Engineer: The target is the very short patch repair endonuclease from Chryseolinea soli: MDTVTKEKRSWMMSRVGPKNTAPERILSRLLRKNKIRYRKHLKSLPGTPDFTLSELRTVIFVHGCFWHGHKNCKYYKLPDTNSVFWKQKVEANRLRDRTKSRVLKKAGWRVVTVWQCQLRKSEFLDKLFTKLTSE

The starting design is an 82-residue minibinder: GIPVREVQLNLPREDLVNFLMKNFGFSEGVAEDVLDSIMDVLARDKDRKGFNDRLADAKSDKEVLAIIFELIILIFEREARR

Co-folded model of the target and the binder:
């Protein structure tokens, strides 16, 4: 009988919010502040880009660093155990990412990848905006 | 002690990060990234028989780990379907 432990586990899981919750909200805020129109998760495009900026002919993918294998990033180190399993999962995502990017570029889209760790840096946000509007 | 549902304090994120590091062999940075992704899924889970209910009903750390592993696999599969 461990009712208190069960309730504590449930409460812990429901009460802990992500430290960097909604990296997409950070980017949404940047785009809205600069009056850039966008659609989120447009399913009619390959890969369902997180943001589609039609007026700039640009799509943005916001990638979790572990999930998509952001090389040389502290948020991407294969675990010590089952490393082959994790590597296979991450590499499959990387292959799909390259394929989707190629298809979108062929269709005339500029493809911008933003890693979640980059959204934690204010200087990156300034550089991102400059890149988006320079063309 | 006081039932946790009556407390408005944040639970120590560090305990969950350490749990992931210990049980999956994640580095601290990976554990933080994985935890953020898991919490995002749980926050949007509106299915009553979804992961939130299963975590609430778990009777051991082993069951919690199994559910967390399923969540991690779901996140990979979700990315594969995009």
């Amino acid at each position: 009988m461990d009712t208190v432990t069960k309730e504590k586990r449930s409460w812990m899981m429901s009460r802990v919010g992500p430290k960097n919750t909604a990296p997409e909200r950070i980017l949404s805020r940047l785009l809205r502040k600069n009056k850039i129109r966008y659609r989120k998760h447009l399913k009619s495009l390959p890969g369902t880009p997180d943001f589609t900026l039609s007026e700039l002919r640009t799509v943005i993918f916001v990638h979790g660093c572990f999930w998509h294998g952001h090389k040389n990033c502290k948020y991407y180190k294969l675990p010590d155990t089952n490393s082959v399993f994790w590597k296979q999962k991450v590499e499959a995502n990387r292959l799909r990412d390259r394929t989707k990017s190629r298809v979108l570029k062929k269709a005339g889209w500029r493809v911008v990848t933003v890693w979640q760790c980059q959204l934690r840096k204010s200087e990156f946000l300034d550089k991102l905006f400059t890149k988006l509007t320079s063309e | 002690g006081i039932p946790v549902r009556e407390v408005q304090l944040n639970l120590p994120r560090e305990d969950l990060v350490n749990f992931l590091m210990k049980n999956f062999g994640f580095s601290e940075g990976v554990a933080e990234d994985v935890l953020d992704s898991i919490m995002d899924v749980l926050a949007r889970d509106k299915d009553r028989k979804g992961f939130n209910d299963r975590l609430a009903d778990a009777k051991s750390d082993k069951e919690v780990l199994a559910i967390i592993f399923e969540l991690i696999i779901l996140i990979f599969e979700r990315e594969a379907r995009r």

How does it sit?

Analyst: All structures and binding effects here are computed, not measured, and may be mistaken. Binder helices 2 and 4 lie against the target's aromatic F66, W67, F85 and W86, while binder L16, M39 and L55 meet the target helix around M13.

Engineer: What do R5Q and S37M do together?

Analyst: Computed binding goes down. Binder position 5 hardly reaches the target either way. M37 rests on target W67 but lacks serine's hydrogen bond to it. The pose shifts and binder D33 loses its backbone bonds to target C65 and F66, so lost polar anchoring may be the cost.

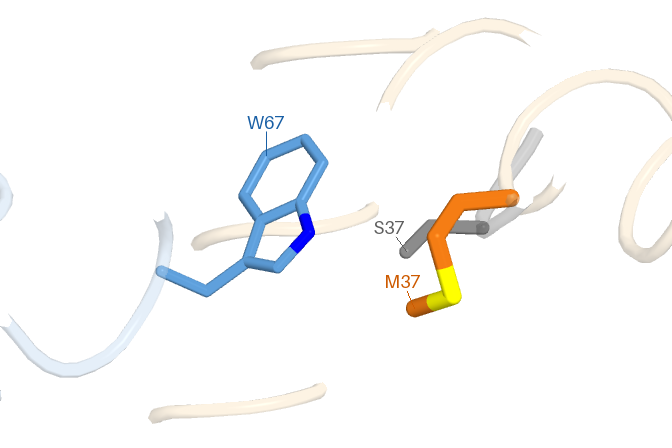
S37M beside target W67, with the old side chain gray, the new one orange and target residues blue. Dashes in these pictures mark polar contacts in a single prediction; the discussion ignores those that don't recur across predictions.

Engineer: And R54M?

Analyst: It is predicted to be beneficial. In binder helix 3, arginine has no stable partner, whereas methionine lies against target K8, W11 and M12, a greasy patch that plausibly suits an uncharged chain. The binder also repositions, its D40 reaching target A22. This becomes the working design.

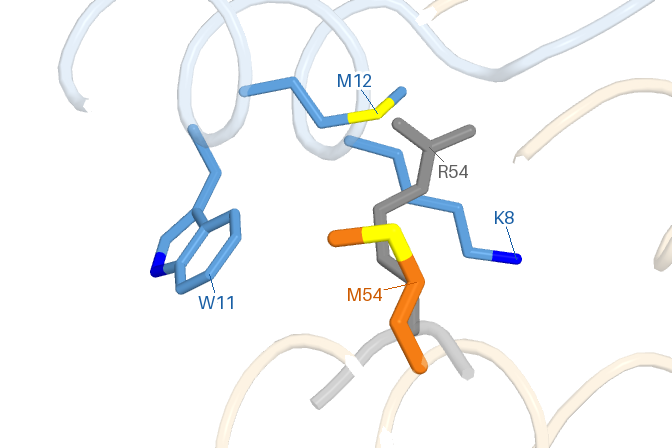
R54M with target K8, W11 and M12, the old binder laid onto the new pose.

Engineer: What about D47G with E63K?

Analyst: The pair is predicted to impair binding. Binder D47 forms a salt bridge with target R15, and binder E63 with target K8. Both bridges disappear, suggesting this basic helix favors acidic partners. Neither swap is kept.

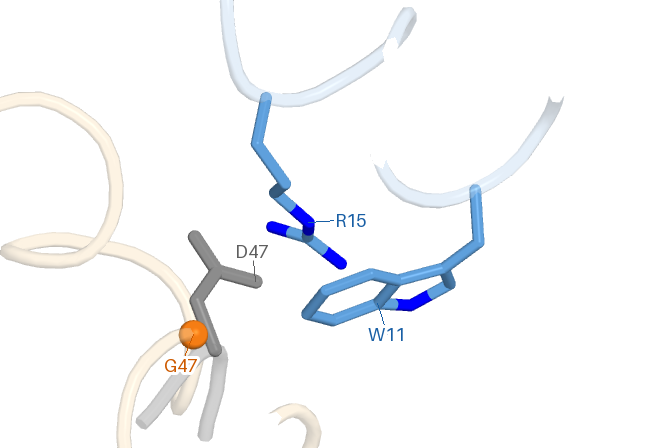
D47G with target W11 and R15.

Engineer: How does F24Y fare?

Analyst: It is predicted to be neutral. This helix 1 residue bonds to target T81 through its backbone, which tyrosine does equally well. F24 stays.

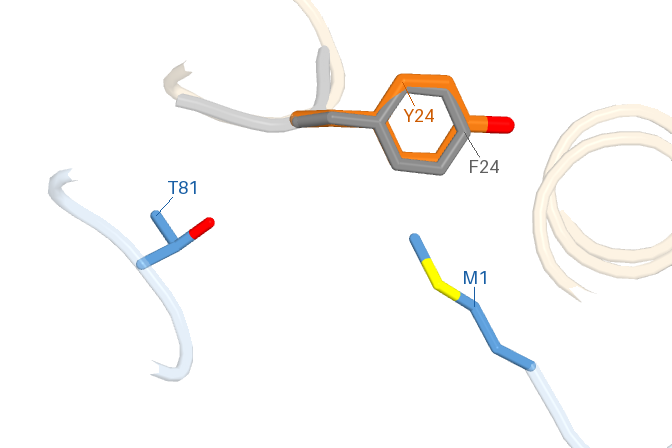
F24Y with target M1 and T81.

Engineer: Take L71Y and F76Y, in helix 4.

Analyst: Computed binding drops sharply. Y71 keeps leucine's contact with target M12, adds V16 and bonds to the R15 backbone. Y76 bonds to the target K89 backbone but leaves F66, W86 and V90. Binder V41, L42 and F51 also lose contacts, so the larger side chains may disturb neighboring packing. Both are dropped.

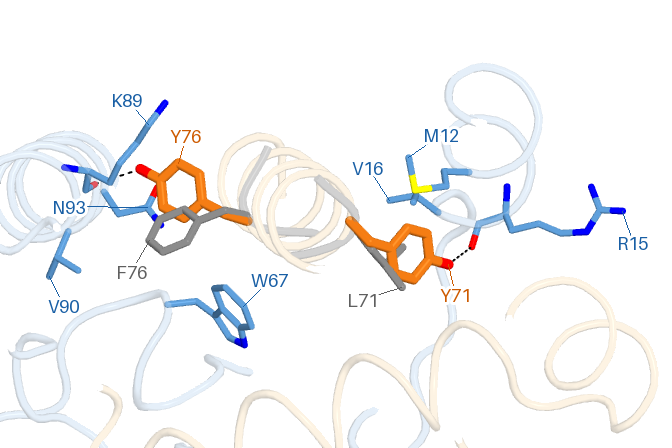
F76Y and L71Y with target M12, R15, V16, W67, K89, V90 and N93.

Engineer: What happens with M54D and I67E?

Analyst: They are predicted to be strongly deleterious. D54 retains target K8 but gives up W11 and M12. E67 also leaves target M12, and bridges to K8 as binder E63 loses that bridge. Charges seem poor substitutes for this hydrophobic cover, and the working design stands.

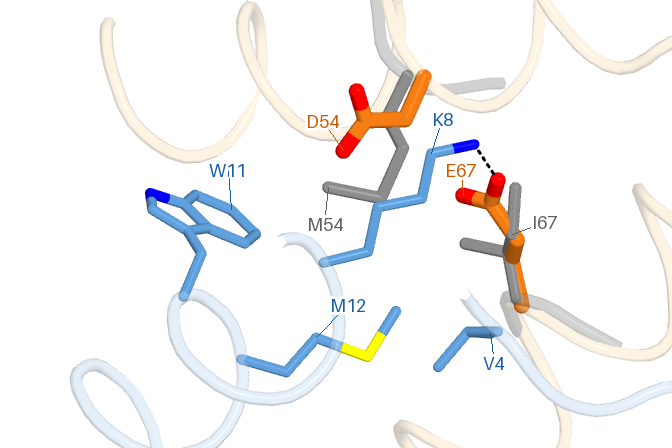
I67E and M54D with target V4, K8, W11 and M12.

Engineer: And E79I alone?

Analyst: It is predicted to impair binding. In helix 4, isoleucine still touches target W67 and H68 and adds N93, but cannot make glutamate's hydrogen bond to H68. That bond appears worth more than extra packing, and E79 stays.

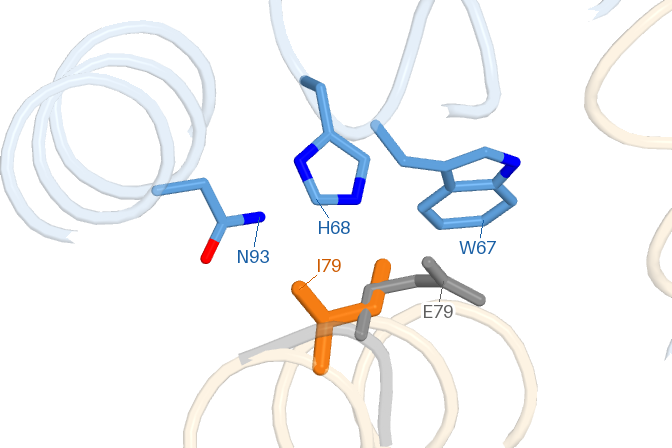
E79I with target W67, H68 and N93.

Engineer: How about D33H with E70T?

Analyst: Computed binding goes up. In helix 2, aspartate bonds to the target's C65 and F66 backbone and touches Y75. Histidine keeps the C65 bond, adds one to Q116, and fits against G64, C65, F66, W67 and Y75. T70 stays on target R9 and M12 without glutamate's bridge to R9. This variant cannot apportion the credit, and both swaps join the working design.

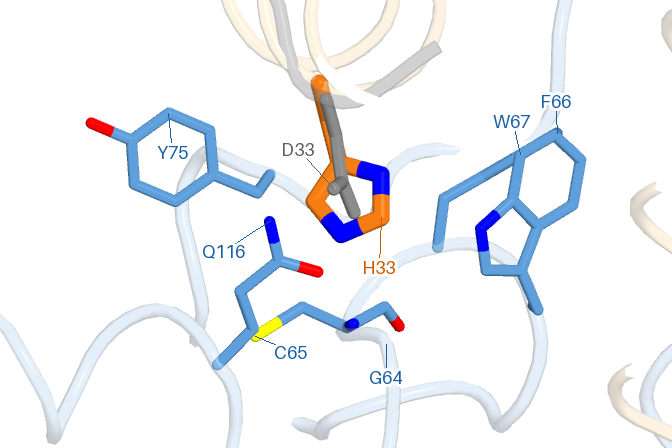
D33H with target G64, C65, F66, W67, Y75 and Q116.

Engineer: What do L42F and F76N give?

Analyst: They are predicted to improve binding. F42, in a binder loop, meets target W11 and R15 as leucine does, perhaps with a better face for stacking. N76 keeps target W67 and W86, releases K89 and V90, and hydrogen-bonds to N93. Either could account for the gain, and both are carried forward.

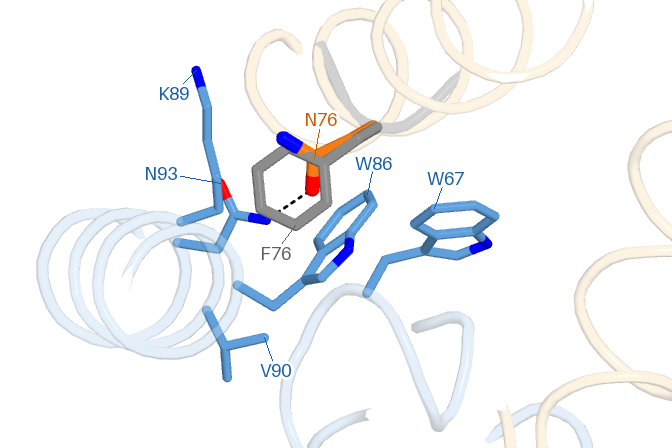
F76N with target W67, W86, K89, V90 and N93.

Engineer: What about V34Y?

Analyst: It is predicted to be highly deleterious. Valine in helix 2 nestles against target F66 and W67, while tyrosine retains only F66. Nearby binder V30 and H33 lose contacts too, as though the ring is too large for the space. V34 stays.

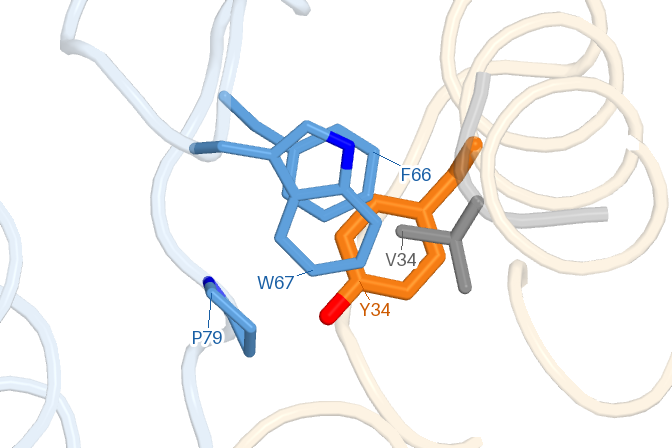
V34Y with target F66, W67 and P79.

Engineer: And G29D with A80G?

Analyst: Computed binding is about unchanged. Both original residues only graze the target. D29 gains a salt bridge to target K74, and G80 a backbone bond to R96, while binder N76 loses its bond to N93. These may offset one another, and neither swap is kept.

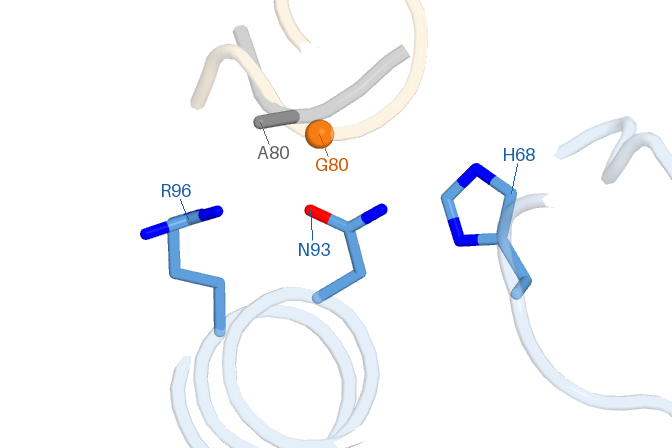
A80G with target H68, N93 and R96.

Engineer: What if H33D restores the aspartate?

Analyst: Computed binding goes down. Aspartate bonds to the target's C65 and F66 backbone again, but forfeits the Q116 bond and the ring's broad packing. With T70 still present, this isolates a benefit from histidine, which stays.

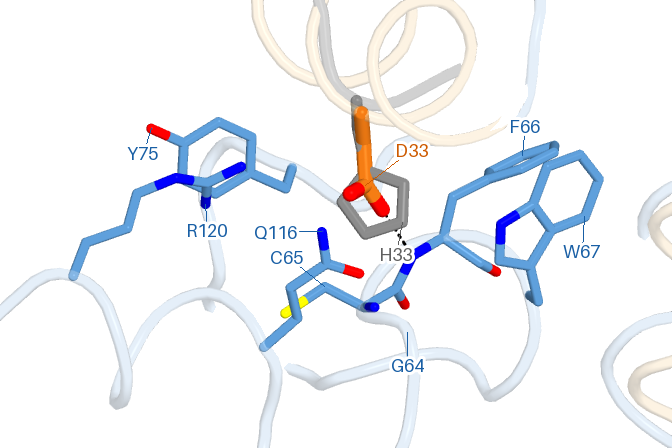
H33D with target G64, C65, F66, W67, Y75, Q116 and R120.

Engineer: How does R82H do at the C-terminus?

Analyst: It is predicted to be neutral. Arginine has no lasting contact in the working design. Histidine touches target K19 and bonds to D50 and, through its backbone, K100, while binder R78 leaves target P18. Contacts from a chain end may be too mobile to count. R82 remains.

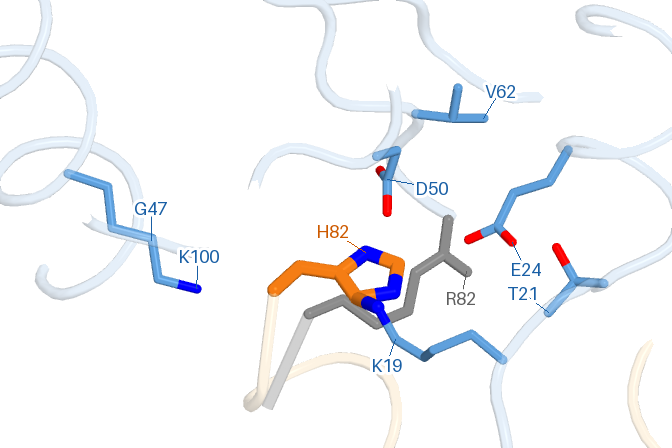
R82H with target K19, T21, E24, G47, D50, V62 and K100.

Engineer: What about D40S and S60A?

Analyst: They are predicted to impair binding severely, and the variant's placement is too uncertain to read contacts from. In the working design, D40 bonds to the target A22 backbone and bridges to R25, while loop residue S60 has no regular partner. Losing the aspartate is the likelier cause, though it isn't isolated. Both are dropped.

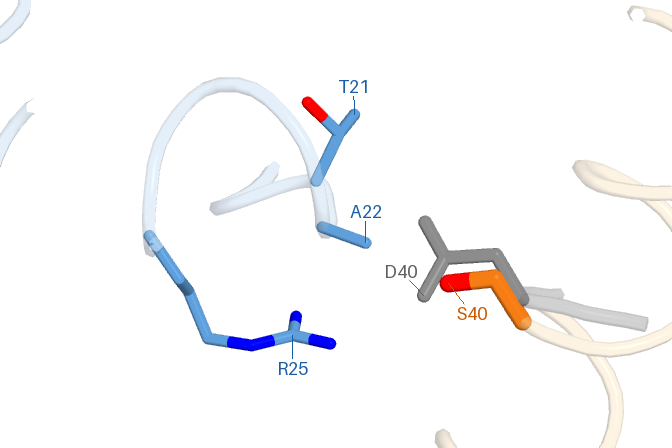
D40S with target T21, A22 and R25, the variant laid onto the earlier design's pose.

Engineer: And F24R with L74I?

Analyst: Computed binding falls steeply. R24 loses the backbone bond to target T81. In helix 4, I74 keeps leucine's contacts with target M12 and M13 and adds V16, yet binder H33, F51 and F69 each lose a contact. The fit may be disturbed more widely, with neither swap singled out or kept.

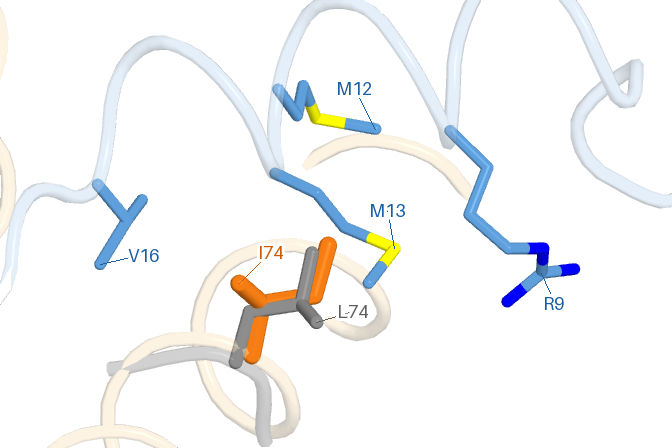
L74I with target R9, M12, M13 and V16.

Engineer: How do I72V and L74S fare?

Analyst: They are predicted to be deleterious. V72 still meets target W67 and W86, but small, polar S74 leaves M12 and only brushes M13 and V16. Thinner hydrophobic cover is a plausible reason, and the working design is unchanged.

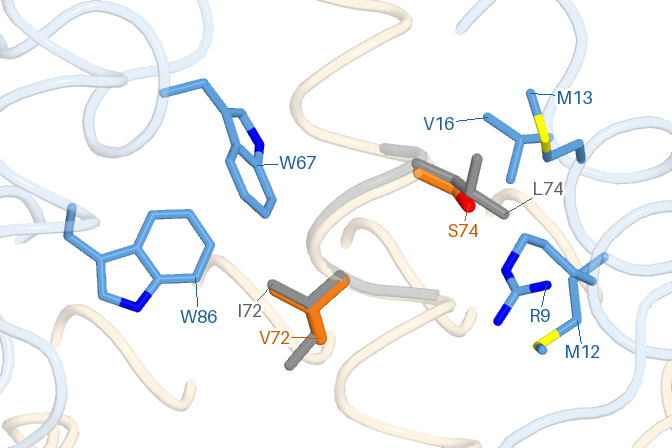
I72V and L74S with target R9, M12, M13, V16, W67 and W86.

Engineer: What about I75V with R78Y?

Analyst: Computed binding decreases. The shorter V75 keeps target W67 but loses V16, and Y78 follows target V16, G17 and P18 without arginine's reach to T21. Binder D40 also loses its bridge to target R25. Any of these losses could matter, and both swaps are left behind.

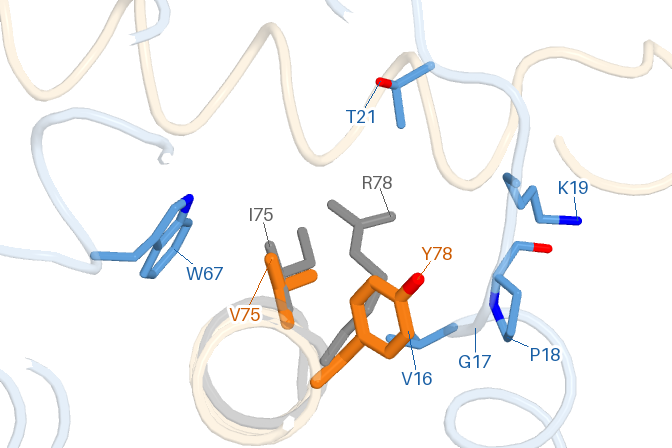
R78Y and I75V with target V16, G17, P18, K19, T21 and W67.

Engineer: And A80S?

Analyst: It is predicted to be neutral. Alanine, late in helix 4, skims target N93, R96 and K100. Serine makes a backbone bond to R96, as glycine does, again without evident gain. A80 stays.

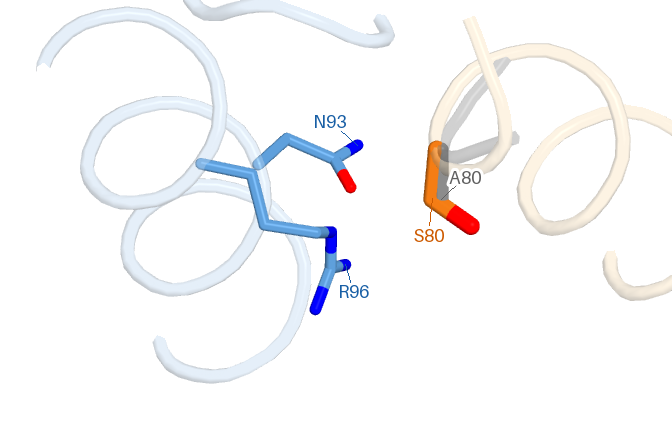
A80S with target N93 and R96.

Engineer: What do A66F and L74K do?

Analyst: They are predicted to be very deleterious. Alanine just skirts target V4, and F66 of the binder finds no stable partner. K74 touches target M13 and V16 but leaves M12, and binder E63 loses its bridge to target K8. A positive charge probably sits badly on this greasy, basic helix, though the phenylalanine could contribute. Neither is kept.

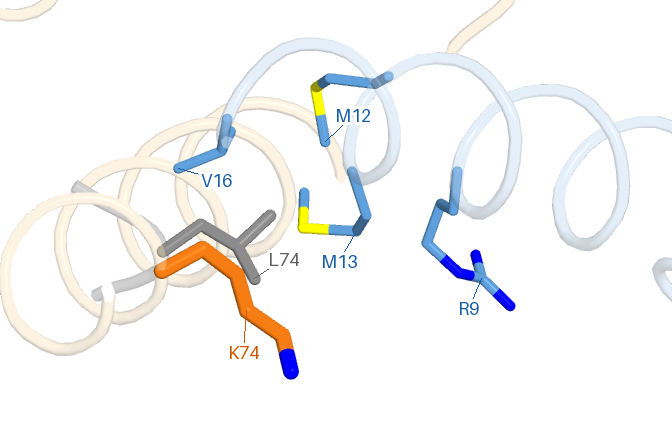
L74K with target R9, M12, M13 and V16.

Engineer: Which design comes out best overall?

Analyst: The one carrying D33H, L42F, R54M, E70T and F76N, with a confidently modelled interface and predicted binding far above the start: GIPVREVQLNLPREDLVNFLMKNFGFSEGVAEHVLDSIMDVFARDKDRKGFNDMLADAKSDKEVLAIIFTLIILINEREARR

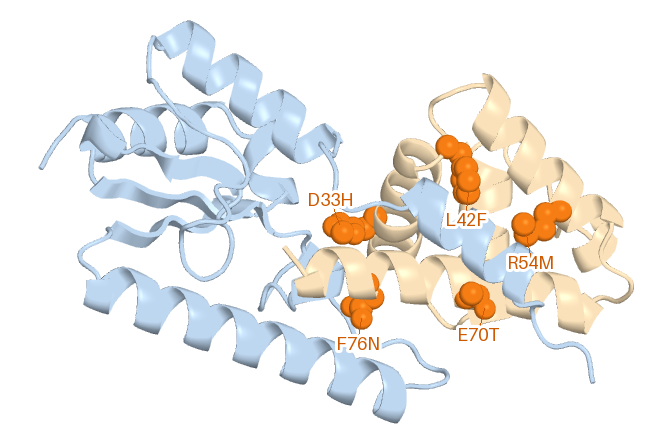
The final complex, with the target pale blue, the binder pale orange and side chains that differ from the start as orange spheres.

Engineer: So what does this target want from a binder?

Analyst: The predictions favor close coverage of two patches. On the target helix bearing W11, M12 and M13, they favor binder M54, supported by hydrophobic F42, F51, I67 and L74. Around target F66, W67 and W86, they favor compact V34, aliphatic I72 and I75, and H33, whose ring both packs and hydrogen-bonds. Polar N76 is accommodated beside target N93.

They also favor acidic side chains with specific partners: binder D40 with target R25, D47 with R15, E63 with K8, and E79 with H68. Single swaps directly support H33, V34, M54 and E79, while the other preferences rest on paired swaps or modelled contacts.

The predictions argue against bulk at binder position 34, charges at 54, 67 or 74, and trading a hydrogen bond for hydrophobic contact at 79. Extra contacts at positions 80 and 82 bring no computed gain.